# Mutations in a minibinder against a stress-response A/B barrel protein

The target was the stress-response A/B barrel domain-containing protein from Thalassiosirophycidae.

Target sequence: MATVVDHIVLLKVRPDATDEEIKRLFDGTANLKAIPGVISITIGATFVEPWMGDRRGGYTHALSCRLESKEALKLYQDHELHTKFKMDCIVPILEGPLLAVDYESVVVVAGDSK

Starting binder sequence: QTEEERNIRRLKKLVKNYKRAKKYFRNDSPKQRKKMAKYFKKRIRKALKKLNSADASEYEDILDFDDF

All structures and binding outcomes here are computer predictions, not measurements.

## The two helices and their contact faces

The first candidate changed binder Lys35 to Glu in helix 2, where the lysine had hydrogen-bonded to target Thr83 and the backbone of target Asp78. One would expect this variant to bind more weakly than the starting design, which remained the incumbent. Glu35 made no stable contact, and binder Gln32 and Arg20 lost interactions with target Asp78 and Pro92, respectively. A carboxylate probably suited this site poorly, since it cannot donate the lysine's hydrogen bonds and would lie near the target's acidic Asp78 and Glu80.

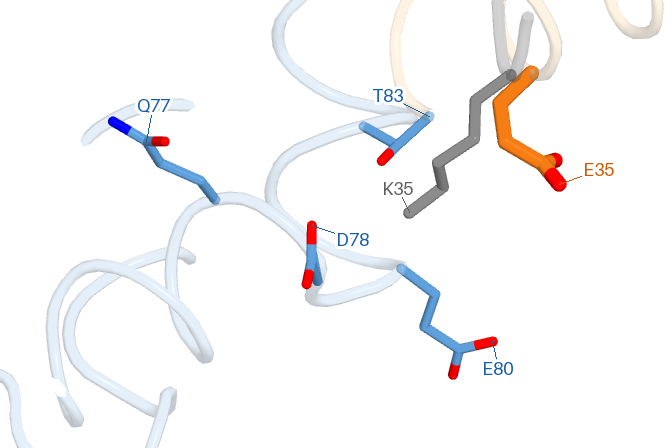
Binder Lys35 (gray) to Glu (orange), with target Gln77, Asp78, Glu80 and Thr83 in blue. The close-ups each come from a single predicted structure, whose polar contacts are dashed; only those that persist from model to model count as bonds in the text.

The next mutation was Lys12 to Arg, at a helix 1 position with no persistent target contact. With this substitution, the complex was predicted to be about as stable as before. Arginine preserved the charge and likewise did not engage the target, and Lys12 was kept.

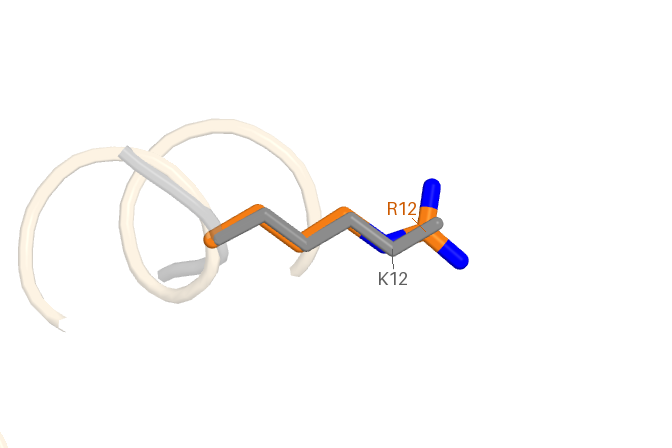
Binder Lys12 to Arg, with no target residue close enough to show.

Arg9 to Glu and Leu11 to Ala in helix 1 were then combined with Lys35 to Met and Met36 to Ser in helix 2. Arg9 and Leu11 lay outside the interface, Lys35 made the hydrogen bonds described above, and Met36 rested against target Lys86 and Met87. This variant was predicted to be a better binder than the incumbent, and all four mutations were carried forward.

Met35 lay against target Asp78 and Glu80, while Ser36 still touched target Met87. Binder Ala21 now reached that methionine too, and binder Arg20 gained a hydrogen bond to the backbone of target Val91, although some contacts with target Asp78, Pro92 and Glu95 were lost. Packing at position 35 and a smaller residue at 36 may have let the helices settle more closely, but no mutation could be credited individually.

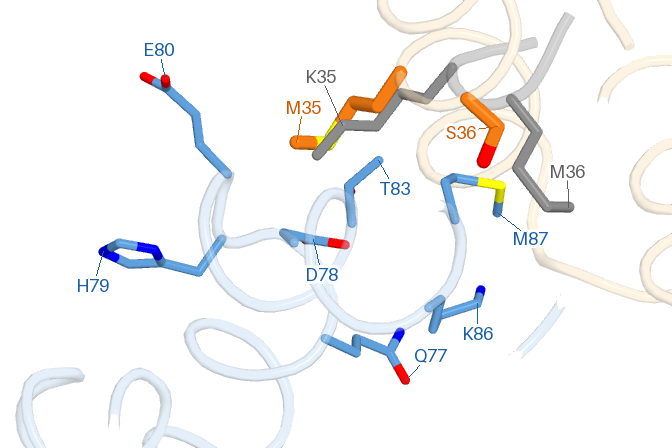
Binder Lys35 to Met and Met36 to Ser, with target residues including Asp78, Glu80, Thr83, Lys86 and Met87.

Lys38 to Ala shortened a helix 2 side chain that had no lasting contact with the target. The mutation made for an essentially unchanged binder in the prediction and was not adopted. Alanine made no contact either, suggesting that the lysine's length and charge contributed little.

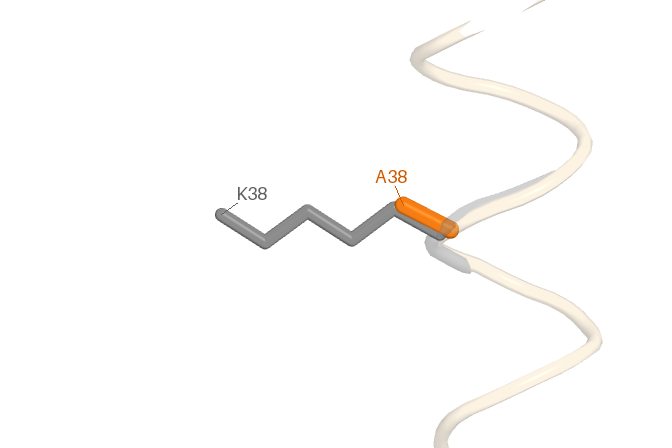
Binder Lys38 to Ala, with no target residue within drawing range.

Phe40 to Leu altered a helix 2 residue that leaned on target Met87. Following this mutation, the binder was predicted to bind more strongly, and it became the incumbent. Leu40 kept the contact with target Met87, while binder Tyr39 gained packing against target Thr83. Binder Arg43 no longer sat near the like charge of target Lys84 and formed a salt bridge with target Asp88. The smaller hydrophobic side chain plausibly continued to cover the methionine while allowing its neighbours a better fit.

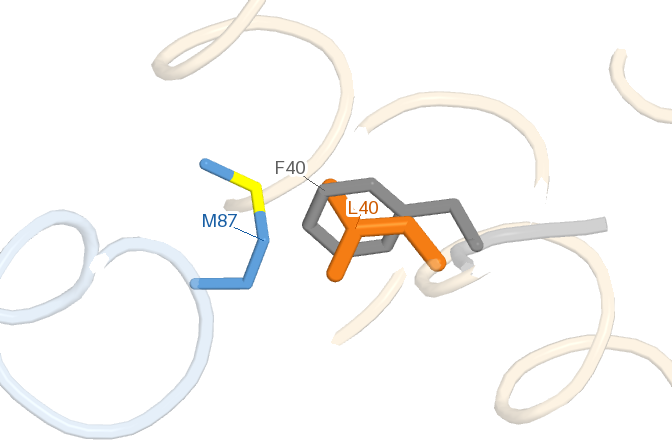
Binder Phe40 to Leu beside target Met87.

## Residues facing the target's helix and adjoining loop

One candidate combined Arg20 to Lys, Tyr24 to Thr, Phe25 to Met and Leu40 to Glu. In helix 1, Arg20 had hydrogen-bonded to the backbone of target Val91 and Leu94, Tyr24 had lain along the target loop from Leu94 to Pro97, and Phe25 had nestled among target Lys86, Met87, Val91, Leu94 and Leu98. Leu40 had touched target Met87. One would expect this variant to bind far more weakly than the incumbent.

On the target, Lys20 kept its hydrogen bond only to Leu94, Thr24 touched only Leu94, and Met25 reached only Lys86 and Met87. Glu40 placed a charge against that nonpolar methionine. Reduced hydrophobic coverage after the removal of both aromatic rings was a likely cause, although the mutations were not tested separately.

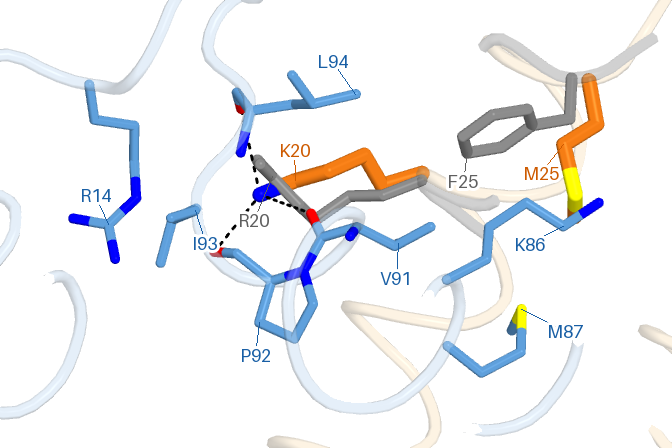
Binder Phe25 to Met and Arg20 to Lys, with target residues including Arg14, Lys86, Met87, Val91 and Leu94.

Another candidate carried Arg20 to Phe, Gln32 to Asn, Tyr39 to Lys and Arg43 to Ile. Arg20 had bonded to the target backbone, and Gln32 in helix 2 had only grazed target Gln77, Asp78, His82 and Lys86. Tyr39 had covered target Thr83, Lys84, Met87 and Asp88 and hydrogen-bonded to the aspartate, which also paired with binder Arg43. With these substitutions, the complex was predicted to be much less stable. The binder could not be placed reliably, so its new contacts were unknown. Losing the interactions with target Asp88 and the packing of the tyrosine ring may have contributed.

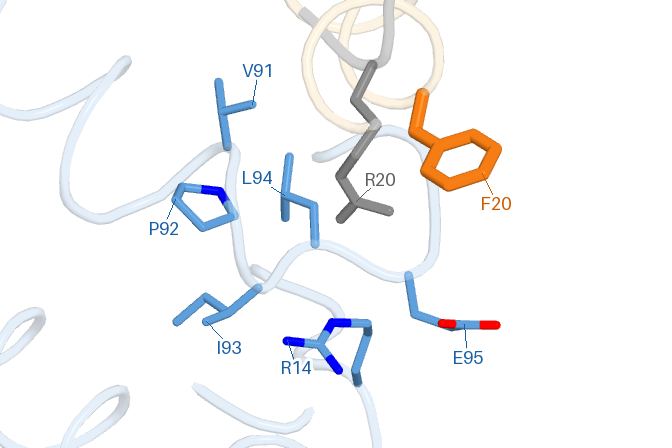
Binder Arg20 to Phe, with the variant superimposed on the incumbent's pose near target Arg14 and Val91 through Glu95.

## Helix positions outside the contact faces

Lys19 to Tyr introduced a ring at a helix 1 position that had not engaged the target. In predicted binding, the variant was about as good as the incumbent, which was retained. Tyr19 found no partner, presumably because it faced away from the interface, and the loss of contact between binder Met35 and target Glu80 had little apparent cost.

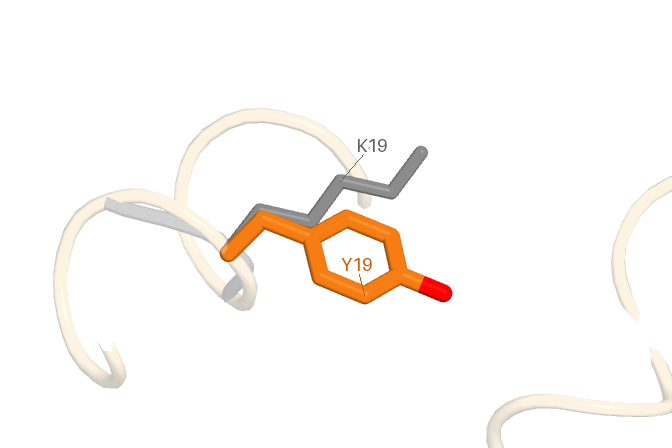
Binder Lys19 to Tyr, with no target residue near enough to appear.

Lys46 to Glu reversed a charge in helix 2 at a site without sustained target contact. This made for a binder of about the same predicted strength and was not kept. Glu46 also stayed clear of the target, probably too far away for its charge to matter.

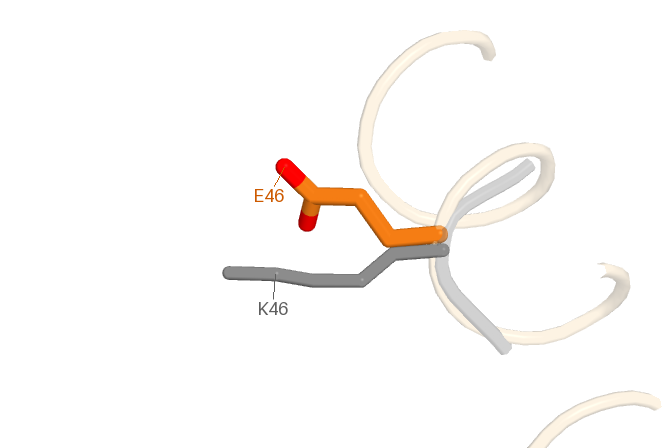
Binder Lys46 to Glu, with no target residue in range.

Lys38 to Ala was tried again, now alongside Leu40, with the lysine still outside the interface. Following the mutation, the binder was expected to bind about as strongly as before, and the incumbent stood. Ala38 did not touch the target, and binder Met35 lost its contact with target Thr83 without evident penalty.

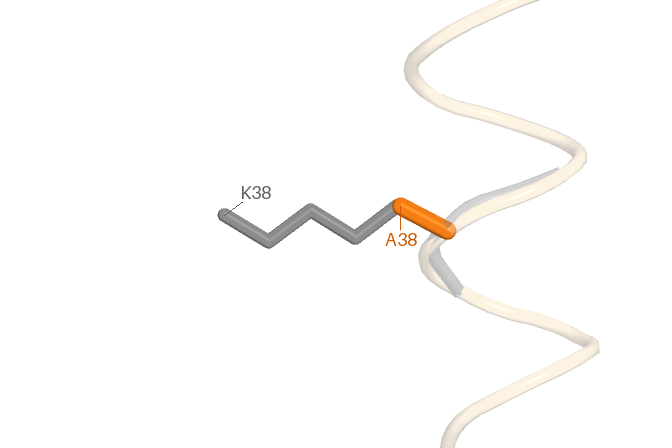
Binder Lys38 to Ala in the Leu40 background, with no target residue close enough to show.

Leu48 to Val changed another helix 2 residue that lacked stable target contact. One would expect this variant to bind more weakly than the incumbent. Val48 made no contact itself, but the interface shifted. Binder Ala21 and Phe25 lost target Met87, binder Tyr18 came against target Met87 and Val91, and binder Ser36 hydrogen-bonded to target Lys86. Valine is shorter than leucine and less favourable in helices, so it may have acted indirectly by altering the binder's own packing.

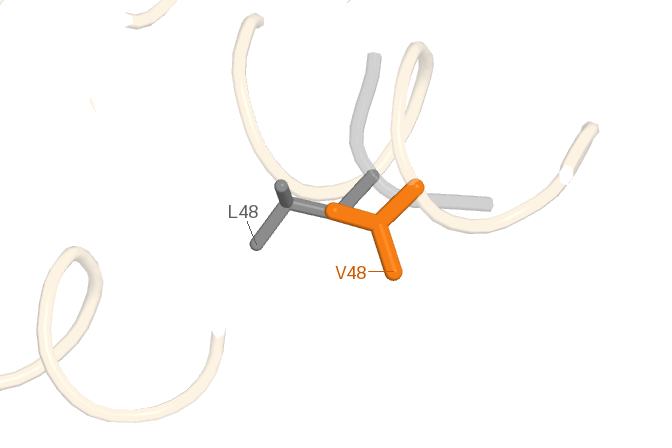
Binder Leu48 to Val, with the incumbent superimposed on the new pose and no target residue near enough to draw.

## The contact faces and flanking loops

The next candidate combined Asn17 to Ile, Arg20 to Glu, Asp28 to Arg and Tyr39 to Lys. Asn17 in helix 1 had touched target Val91 and Pro92, and Arg20 had bonded to the nearby target backbone. Asp28, in a binder loop, had formed a salt bridge with target Lys86, while Tyr39 had lain on the target helix. With these changes, the complex was predicted to be far less stable. No dependable binding arrangement emerged, leaving the cause uncertain. Arg28 would be expected to repel target Lys86, Glu20 could not donate the arginine's hydrogen bonds, and Lys39 lacked the tyrosine's broad ring.

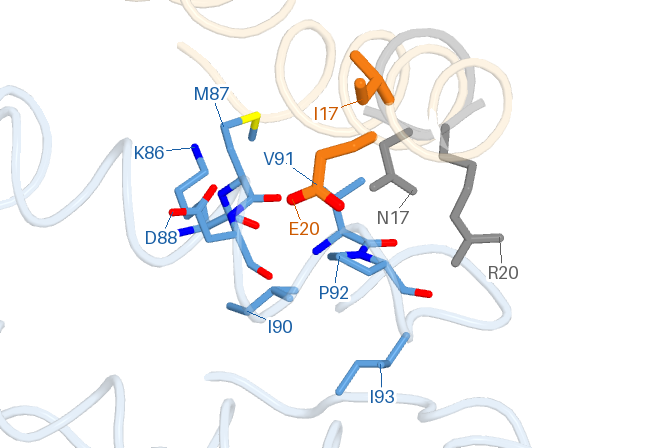
Binder Arg20 to Glu and Asn17 to Ile, overlaid on the incumbent's pose, with target residues including Met87, Val91 and Pro92.

Lys12 to Arg was revisited in the current incumbent, where the lysine still had no target partner. The variant was predicted to be about as good a binder and was not adopted. Arg12 again remained outside the interface, consistent with a tolerant position.

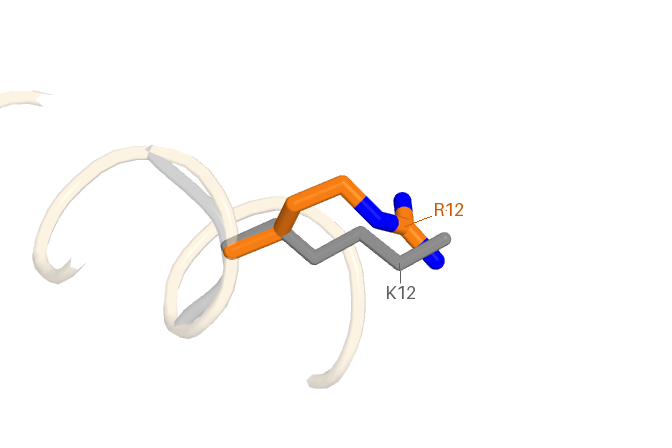
Binder Lys12 to Arg in the Leu40 background, with no target residue within drawing range.

Asp66 to Asn removed a charge from a loop near the binder's C terminus, where the aspartate had no regular contact with the target. The mutation left predicted binding essentially unchanged, and Asp66 was kept. Asn66 did not engage the target either, and the contact between binder Met35 and target Glu80 again lapsed with little effect.

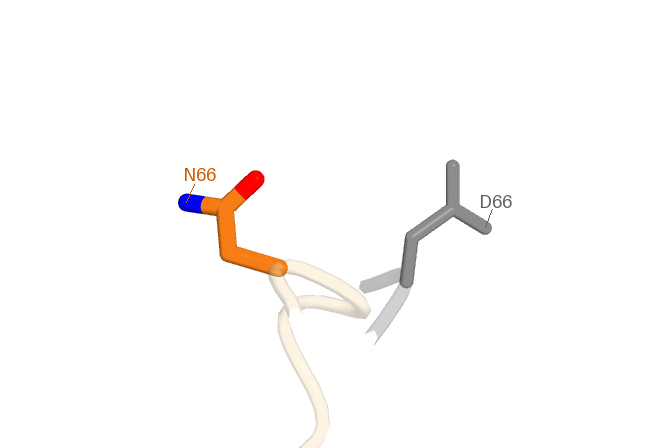
Binder Asp66 to Asn, with no target residue near enough to appear.

Lys13 to Arg, Phe25 to Asp, Met35 to Lys and Arg43 to Val were introduced together. Lys13 in helix 1 had no target partner, whereas Phe25 had occupied the target's hydrophobic patch around Val91, Met35 had touched target Asp78, Glu80 and Thr83, and Arg43 had paired with target Asp88. Following these mutations, the binder was predicted to bind much more weakly.

Asp25 formed a salt bridge with target Lys86, Lys35 hydrogen-bonded to the backbone of target Asp78, and neither Arg13 nor Val43 held a contact. Binder Ala21 also lost target Met87, and binder Arg20 lost its bond to target Val91. The new polar interactions probably could not repay the lost packing and the Arg43 salt bridge, though each mutation's share was unresolved.

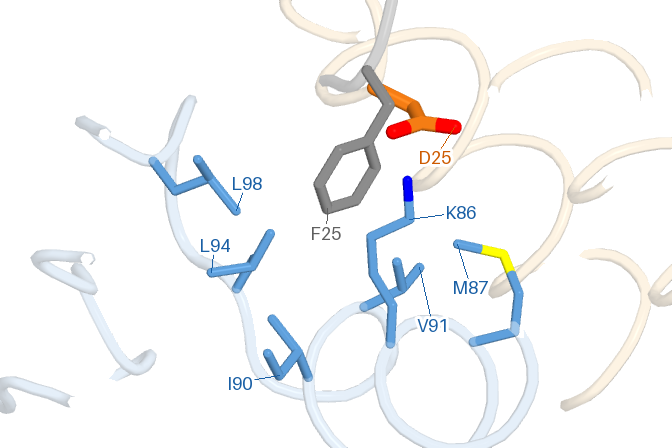
Binder Phe25 to Asp among target Lys86, Met87, Ile90, Val91, Leu94 and Leu98.

Arg20 to Met was examined alone. The arginine had hydrogen-bonded to the backbone of target Val91 and Leu94 while lying near the positive charge of target Arg14. One would expect the variant to bind about as tightly as the incumbent, which was retained. Met20 rested on target Val91, and binder Tyr24 gained a hydrogen bond to the backbone of target Glu95. These contacts, with relief of the charge repulsion, may have offset the lost bonds. Removing Arg20 was therefore unlikely by itself to explain the earlier large declines, although its other replacements might have been less well tolerated.

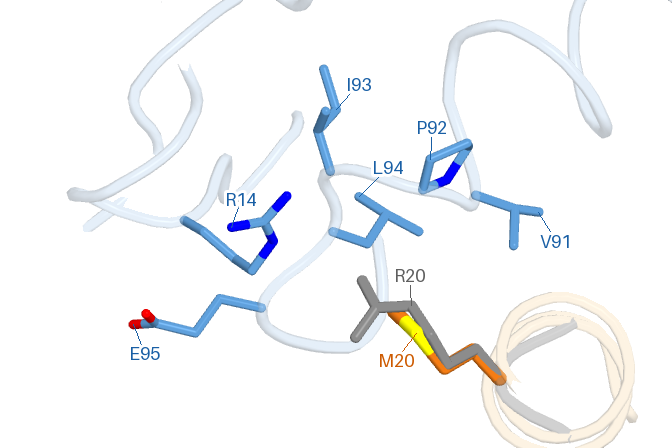
Binder Arg20 to Met near target Arg14 and Val91 through Glu95.

A further candidate joined Lys13 to Leu, Asn17 to Glu, Arg20 to Tyr and Tyr39 to Ile. Lys13 had been clear of the target, Asn17 and Arg20 had engaged the region around target Val91, and Tyr39 had spanned target Thr83, Lys84, Met87 and Asp88. This variant was predicted to be a far worse binder than the incumbent.

Glu17 still touched target Val91 and Pro92, but Leu13 and Tyr20 made no lasting contact. Ile39 reached only target Thr83 and had no hydroxyl to offer target Asp88. Binder Phe25 and Met35 also lost target Leu94 and Asp78, respectively. Weakened contacts on both helices offered a plausible explanation, without singling out one mutation.

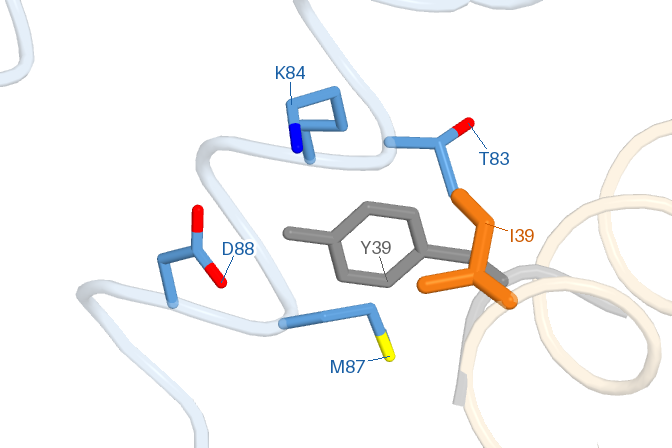
Binder Tyr39 to Ile beside target Thr83, Lys84, Met87 and Asp88.

## The interface as a whole

The best design carried Arg9 to Glu, Leu11 to Ala, Lys35 to Met, Met36 to Ser and Phe40 to Leu. It was predicted to bind far better than the starting design, with a confidently modelled interface.

Final binder sequence: QTEEERNIERAKKLVKNYKRAKKYFRNDSPKQRKMSAKYLKKRIRKALKKLNSADASEYEDILDFDDF

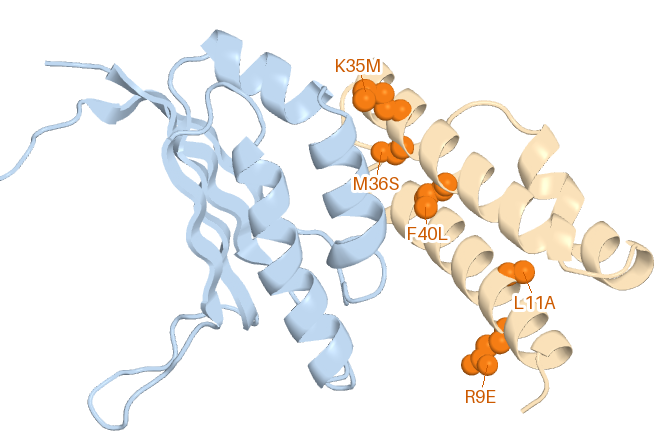
The final complex, with the target in pale blue, the binder in pale orange and side chains that differ from the start as orange spheres.

The predictions favoured a binder that covers the target's hydrophobic surface around Met87, Val91 and Leu94. Binder Tyr24, Phe25 and Tyr39 supplied broad aromatic contacts, and every candidate that replaced any of them fared far worse, though always with other mutations present. Around target Met87, leucine was preferred to phenylalanine at binder position 40, the only gain traced to a single mutation. The small binder residues Ala21 and Ser36 also bordered that methionine, with Asn17 and Met35 extending the packing on either side.

The favoured design also matched the surrounding charges, pairing binder Asp28, Lys31 and Arg43 with target Lys86, Asp78 and Asp88, respectively. Binder position 20 accepted either a backbone-bonding arginine or a packing methionine, and the substitutions tried at 12, 19, 38, 46 and 66 made little difference. The predictions argued against glutamate at 35, against valine at 48 even though it did not touch the target, and, less directly, against charged side chains at 25, 39 and 40.